The target is an arsenate reductase from Pseudomonadota: MDVIIYHNPQCGTSRNTLAMIRNAGVEPHVIEYLKCPPSRALLIDLIRRAGLTPRQVLREKGTPYHELGLADPALSDDALVDAMMAHPILINRPLVVSPKGVRLCRPSERVLDLLPPQQGEFRKEDGERVVDADGRQVSPQPVTAQPAAT

The starting design is a 70-residue minibinder: MSLEEILEELRERFKLTEEQYEAFKFVVTYRYRGEVEKFEIFYNTKTDHLKNNMPELFRRVMASYEELVR

Predicted starting complex, target first:
């Protein structure tokens, strides 16, 4: 299976996502989108296939988001896409493409739906376990509320 | 011509590096099998990257592919 990641090596979420792709036995095509952004038409299609709007893909922290006035809700989707094309740092990361679909992998474990089974335990850089030794995603803890209390 | 013969011809004709060959192998394979529409976004992502980074090589390789399958 071939996988493509729009990667930012300075981003922990992007690095954890890349590592999960590799833990599935896949060597992805790594595109550093800050150097090699997608074309405008492709970016629009990626956002749509990820089930998102341009506003939902915008990165605020660490970007010129406020200086460019992008907080204005009256801005059109085209204006937001134009801003991302002019300033690729505004594109949130990582976007991952596989034959199974497109995801904005924030948090990084959203990538698991795009991949073959994990080939063992996976831990994020901070030590958080995401996948157990059997290659299964660690589920959220069951709801602990008492049934009779609700 | 078989897919393997086409790929080897393109590799030799354009003296593709290993990295270039793997990228074009992917694109050519999807075209040869008629699978582009089934995997459209993935195919378009790969070709977008090639077009943006090596536009002349992409044009020449794909033109030669079309001649070889004619």

The site centres on a largely nonpolar patch, formed by target strand residues I4, Y6, I31 and V97 and helical residues L42 and L46. Around it lie the target's D2, E27, H29, C36, S39, R49 and P99. The binder lays its third helix across this patch, with its second helix near the D2 edge. All structures and binding outcomes here come from computation, not experiment. Each design is compared with the baseline, the best design up to that point.

The first design changes T to F at position 45, in the binder's third helix, where threonine rests against target I4, Y6 and L42. By the model's reckoning, this variant is a weaker binder than the baseline, so T45 stays. The variant cannot be placed reliably on the target, plausibly because a phenyl ring needs more room than this spot offers.

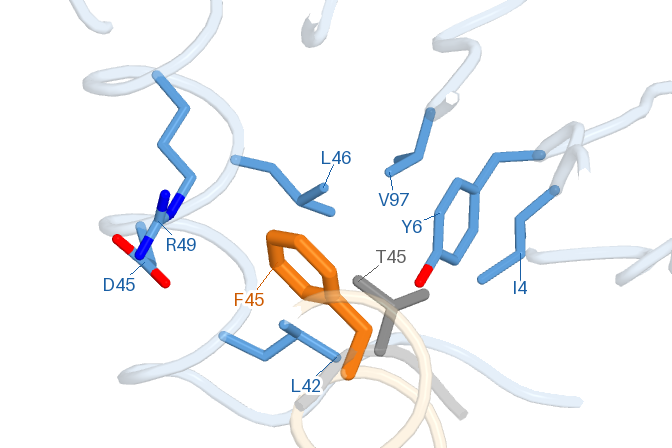
T to F at position 45, with the old side chain gray, the new one orange, and target residues including I4, Y6 and L42 blue. Only one of the repeated predictions is pictured each time, with dashes for its possible hydrogen bonds; a bond that most other predictions lack is treated as absent in the text.

The next design combines T to L at position 45 with D to V at position 48. Binder D48 touches target L42 and hydrogen bonds to both the side chain and backbone of target S39. If these changes were made, binding would probably be compromised, and neither is kept. No dependable binding geometry emerges. Valine cannot make the aspartate's hydrogen bonds and leucine may crowd the patch, so either could be responsible.

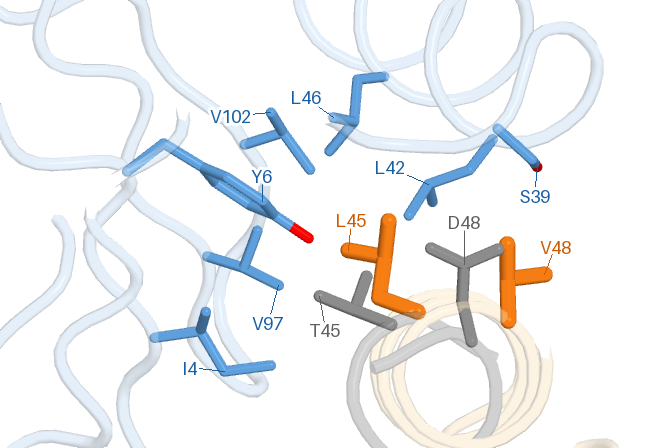
T to L at position 45 and D to V at position 48, with target I4, Y6, S39 and L42.

Now take F to K at position 26 with F to R at position 42. Binder F26 lies against target D2, while F42 spreads over target D2 to I4 and V97 to P99. Introduced into this binder, the pair is a predicted setback for binding, and the baseline stands. The docking is uncertain, but two long, charged side chains may be hard to accommodate where rings sat.

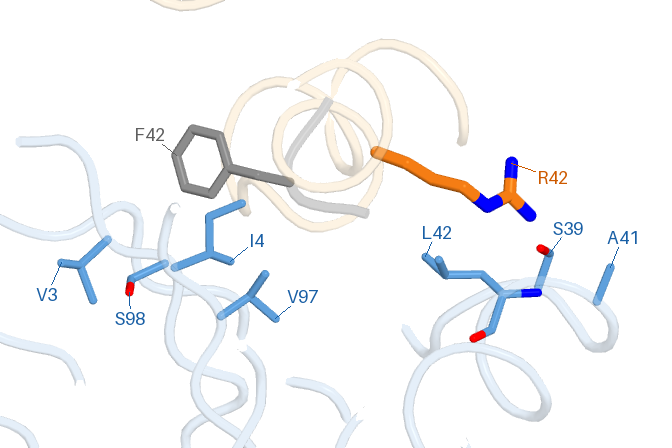
F to R at position 42, laid onto the earlier design's pose, with target V3, I4, V97 and S98.

Another design changes that same F to Q at position 42, along with N to H at position 53, where asparagine touches target C36. The model rates this variant a stronger binder, and it becomes the baseline. Q42 retains contact with target P99, while H53 meets target C36 and P37 and hydrogen bonds to the P37 backbone. That added reach may help, or glutamine may suit the partly polar rim; the two are not separated.

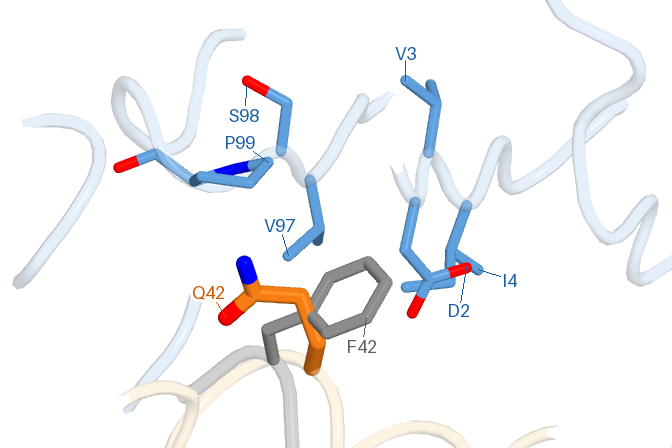
F to Q at position 42, with target D2 to I4 and V97 to P99.

Consider K to I at position 46. The lysine lies along target I4 and H29, with a hydrogen bond to H29 and a salt bridge to target D2. With this change, binding would probably be greatly improved, and it is carried forward. I46 still contacts I4 and H29, without either polar bond. The likely lesson is that partly burying a charge can cost more in lost hydration than a salt bridge repays, a cost isoleucine avoids.

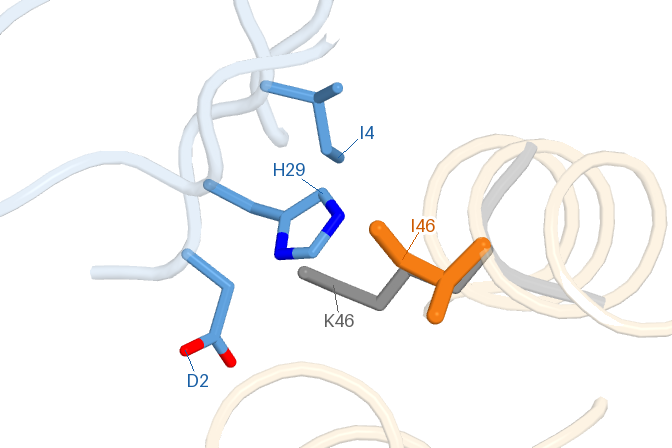
K to I at position 46, with target D2, I4 and H29.

Three changes come together next: E to R at position 22, F to N at position 26 and H to W at position 49. Binder E22 has no lasting contact, F26 touches target D2 and H29, and H49 touches target I31 and C36. The set is a predicted improvement for binding and enters the baseline. R22 grazes target E27, P28 and H29, N26 stays against D2, and W49 covers H29 and I31, although binder H53 loses hold of target P37. The broader ring and the charge reversal near E27 could both contribute.

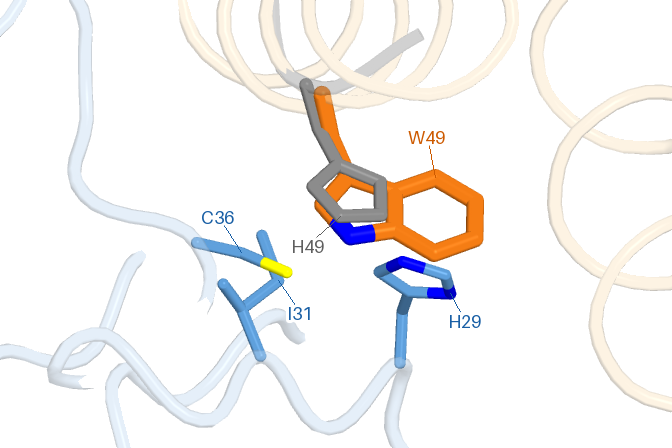
H to W at position 49, with target H29, I31 and C36.

In the binder's second helix, Y to K at position 30 replaces a tyrosine that leans on target D2 and hydrogen bonds to it. The variant is computed to be a far weaker binder, so Y30 remains. No trustworthy pose is available to explain this. Lysine's charge may be poorly accommodated here, even with an aspartate nearby.

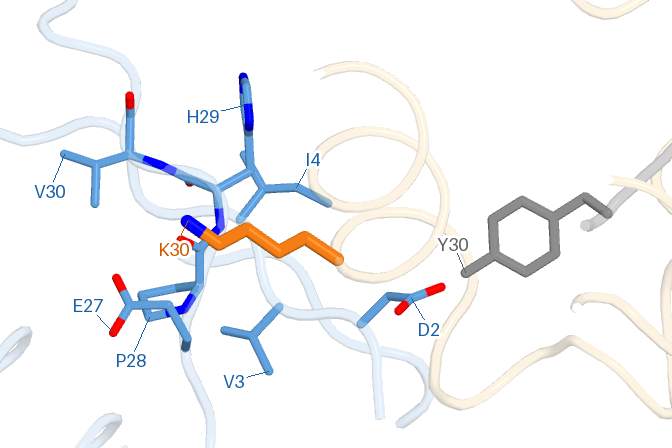
Y to K at position 30, laid onto the earlier design's pose, with target D2, I4 and H29.

The following design pairs T to N at position 17, a loop residue with no regular target contact, and T to A at position 45, where threonine now touches target I4 and Y6. If both were made, binding would probably be about the same, and the baseline is retained. N17 remains out of contact, A45 reaches only I4, and binder Q42 loses packing against target S98. A smaller residue seems tolerable at position 45.

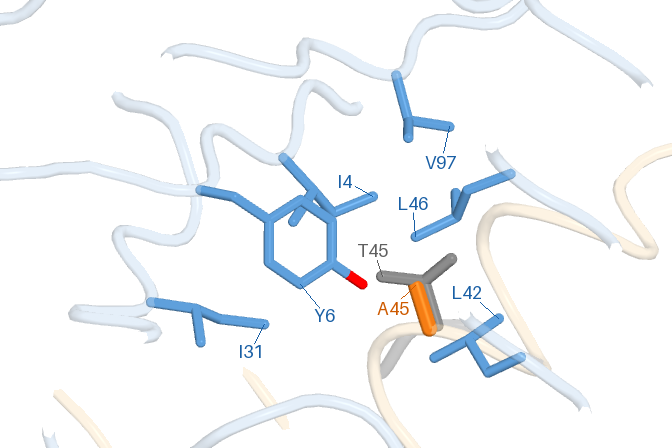
T to A at position 45, with target I4, Y6 and L42.

Next come E to L at position 19, R to M at position 22 and E to Y at position 40. Binder E19 brushes target H29 and V30, R22 brushes target E27 to H29, and E40 forms a salt bridge with target R49. Together these are a large setback for predicted binding, and all are dropped. The variant has no well-defined placement. Losing the salt bridge or the arginine could matter, though neither is tested alone here.

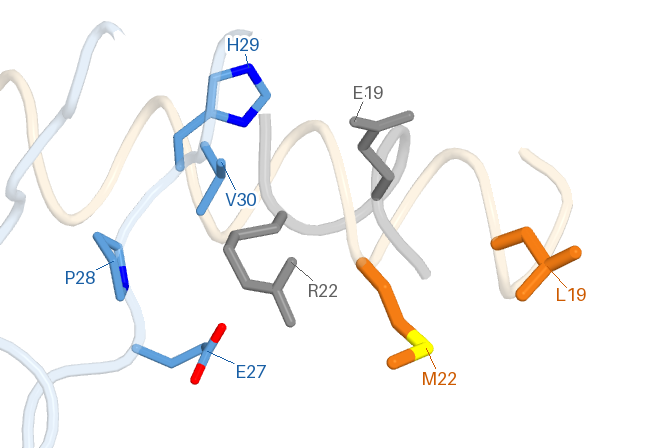
E to L at position 19 and R to M at position 22, laid onto the earlier design's pose, with target E27 to V30.

Now consider I to N at position 41 with H to A at position 53. Binder I41 nestles among target L46, R49 and V97, and H53 touches target C36. By the model's reckoning, this is a far weaker binder, and it is set aside. N41 hydrogen bonds to R49 but gives up L46 and V97, while A53 scarcely reaches C36. The new polar bond apparently cannot make up for the lost packing.

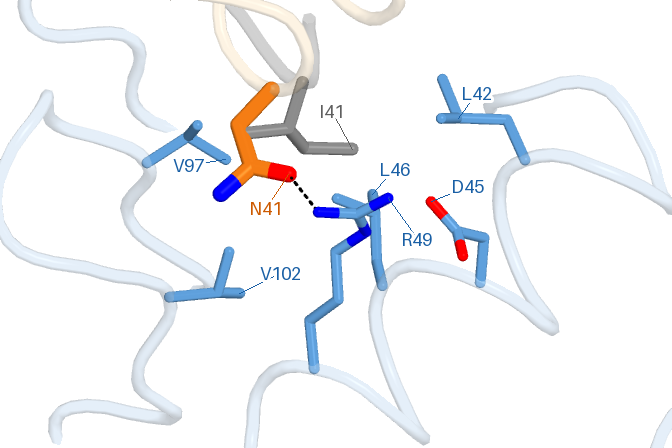
I to N at position 41, with target L46, R49 and V97.

Another design makes R to V at position 22 and E to D at position 40, altering the light contact with target E27 to H29 and the salt bridge to target R49. Binding would probably be severely compromised, so the baseline holds. V22 has no persistent contact, D40 only skims R49, and binder N26 comes away from target D2. Aspartate keeps the charge but is one carbon shorter, seemingly too short for the bridge. Removing the arginine may add to the loss.

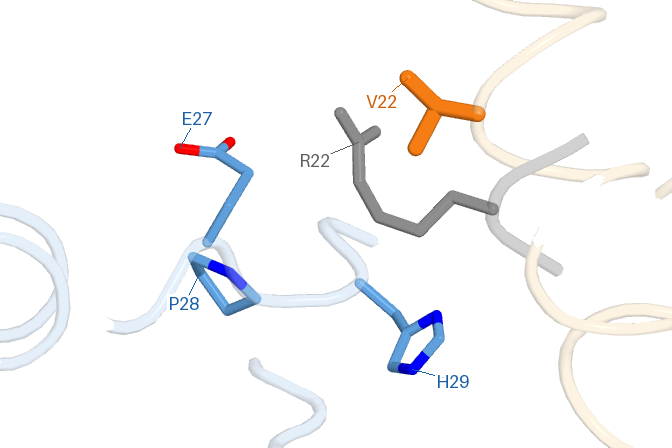
R to V at position 22, with target E27, P28 and H29.

Take Y to H at position 30 together with T to A at position 45. The tyrosine bonds to target D2, and the threonine sits on target I4 and Y6. Introduced into this binder, the pair is neutral for modelled binding and is not adopted. H30 keeps a hydrogen bond to D2, binder N26 gains one, and A45 again touches only I4. The D2 edge appears to accept more than one arrangement.

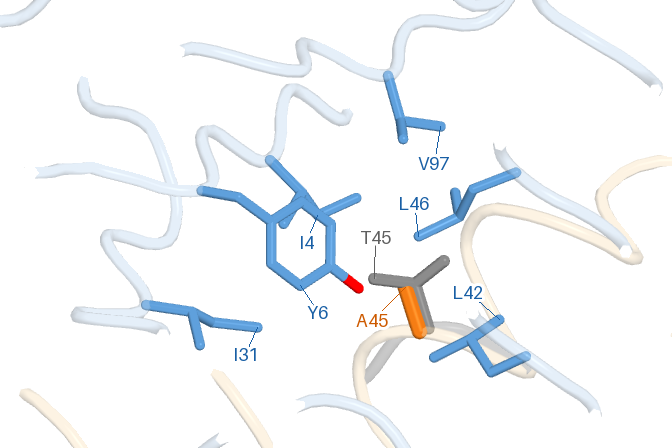
T to A at position 45, with target I4, Y6, I31 and V97.

The next design has N to L at position 44 and T to L at position 45. Binder N44 just reaches target L42, beside T45 on target I4 and Y6. The model makes this variant a far weaker binder, and neither change is kept. L44 rests on target L42, and L45 extends to target L42, L46 and V97. However, binder E40 loses its salt bridge and I41 loses target L46. The added bulk probably shifts the helix, so extra local contact need not mean a better fit.

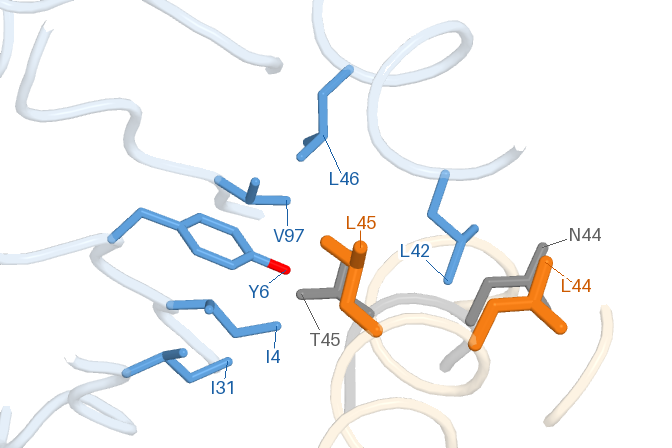
N to L at position 44 and T to L at position 45, with target I4, Y6, L42, L46 and V97.

In the loop before the binder's third helix, F to I at position 39 replaces a ring lying against target P99. If this change were made, binding would probably be much weakened, so F39 stays. I39 makes no sustained contact, and binder Q42 moves its hydrogen bond from the backbone of target S98 to that of D2. Aromatic rings pack well on proline, and this one may also support the shape of the loop.

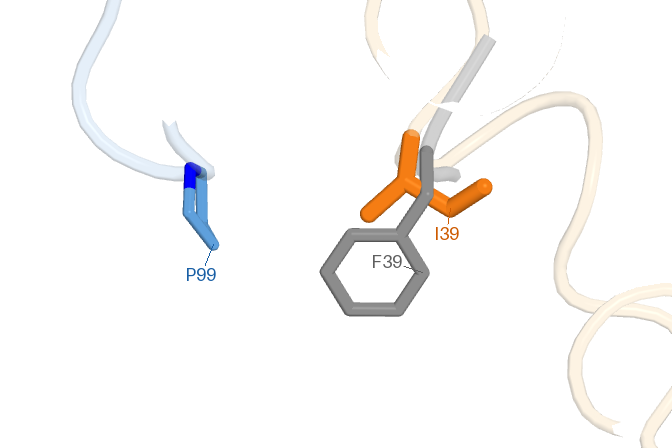
F to I at position 39, with target P99.

Now try T to V at position 45, again over target I4 and Y6. This is predicted to be a neutral change for binding, and the baseline keeps threonine. V45 holds those contacts and adds target L42, while some packing on target D2 is lost elsewhere. Valine is nearly threonine's shape without the hydroxyl, which suggests that size matters more here than polarity.

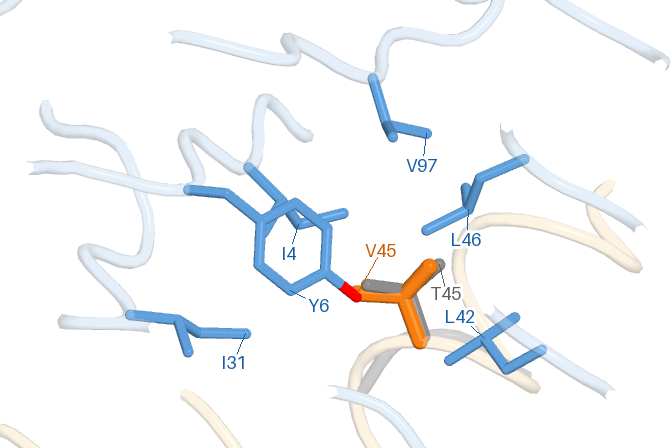
T to V at position 45, with target I4, Y6 and L42.

Another pairing is E to D at position 19 and F to Y at position 39. Binder E19 lightly contacts target H29 and V30, and F39 lies on target P99. By the model's reckoning, the variant is about as good a binder as the baseline, which is unchanged. D19 grazes H29 and Y39 preserves the P99 contact, consistent with a preference for an aromatic ring at position 39.

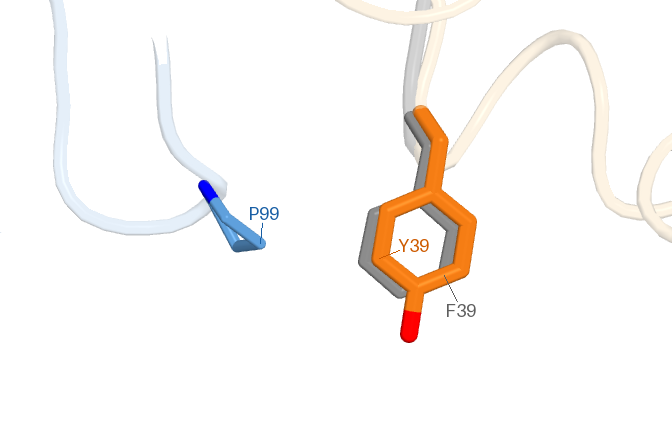
F to Y at position 39, with target P99.

Consider N to F at position 26 with Y to A at position 30. Both old residues touch target D2, and the tyrosine hydrogen bonds to it. With these changes, binding would probably be improved, and both join the baseline. F26 lies against D2, A30 leaves the interface, and binder W49 gains target C36. Meanwhile, binder F39 parts from target P99 and Q42 loses its hydrogen bond to target S98. These contacts do not readily explain the gain; moving the ring along the helix may let the binder settle differently.

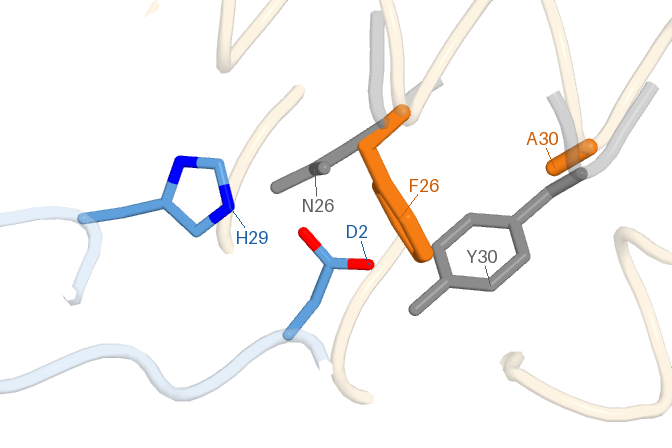
N to F at position 26 and Y to A at position 30, with target D2 and H29.

Now take R to E at position 22. In this baseline, the arginine rests on target E27 and hydrogen bonds to the backbone of target P28. The change is an expected setback for binding, so R22 stays. E22 merely brushes target H29. Glutamate cannot donate that hydrogen bond and may be repelled by E27, which argues that the arginine itself contributes.

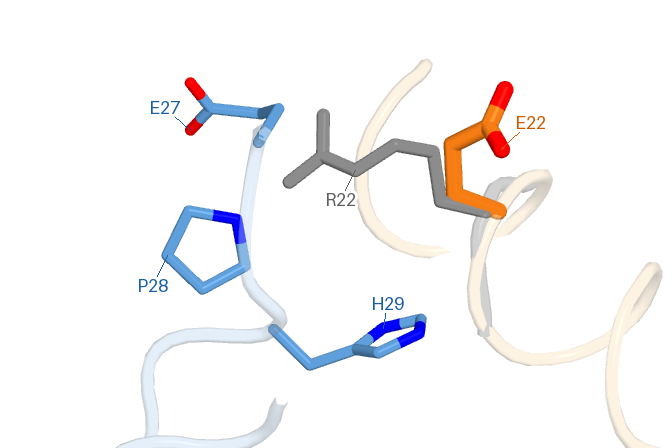
R to E at position 22, with target E27, P28 and H29.

The best design overall differs from the start by R22, A30, Q42, I46, W49 and H53. It is predicted to bind far better than the start, with a confidently modelled interface.

Its sequence is: MSLEEILEELRERFKLTEEQYRAFKFVVTARYRGEVEKFEIQYNTITDWLKNHMPELFRRVMASYEELVR

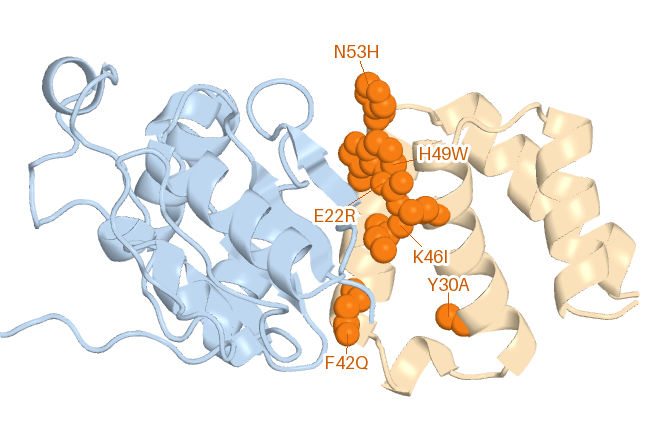
The whole final complex, with the target pale blue, the binder pale orange, and side chains that differ from the start as orange spheres.

For this target, the predictions favor a helix with well-sized nonpolar side chains over the central patch. Binder I41 fits against target L46 and V97, and binder I46, the clearest single gain, covers target I4 and H29. Position 45 is best kept small, as threonine, valine or alanine. Binder Q42 beside target P99, W49 over target I31 and C36, and H53 on C36 complete this face, though each arrives with other changes.

Around the rim, the predictions favor polar groups that reach their partners: binder E40 to target R49, binder D48 to target S39, and binder R22 to target E27 and the P28 backbone. They also favor an aromatic residue at position 39, and phenylalanine at 26 paired with alanine at 30. They count against bulk at 45, lysine at 30 or 46, isoleucine at 39 and glutamate at 22. On the less direct evidence of combined changes, they also discourage making position 41 polar, shortening E40 or giving up the hydrogen bonds of D48.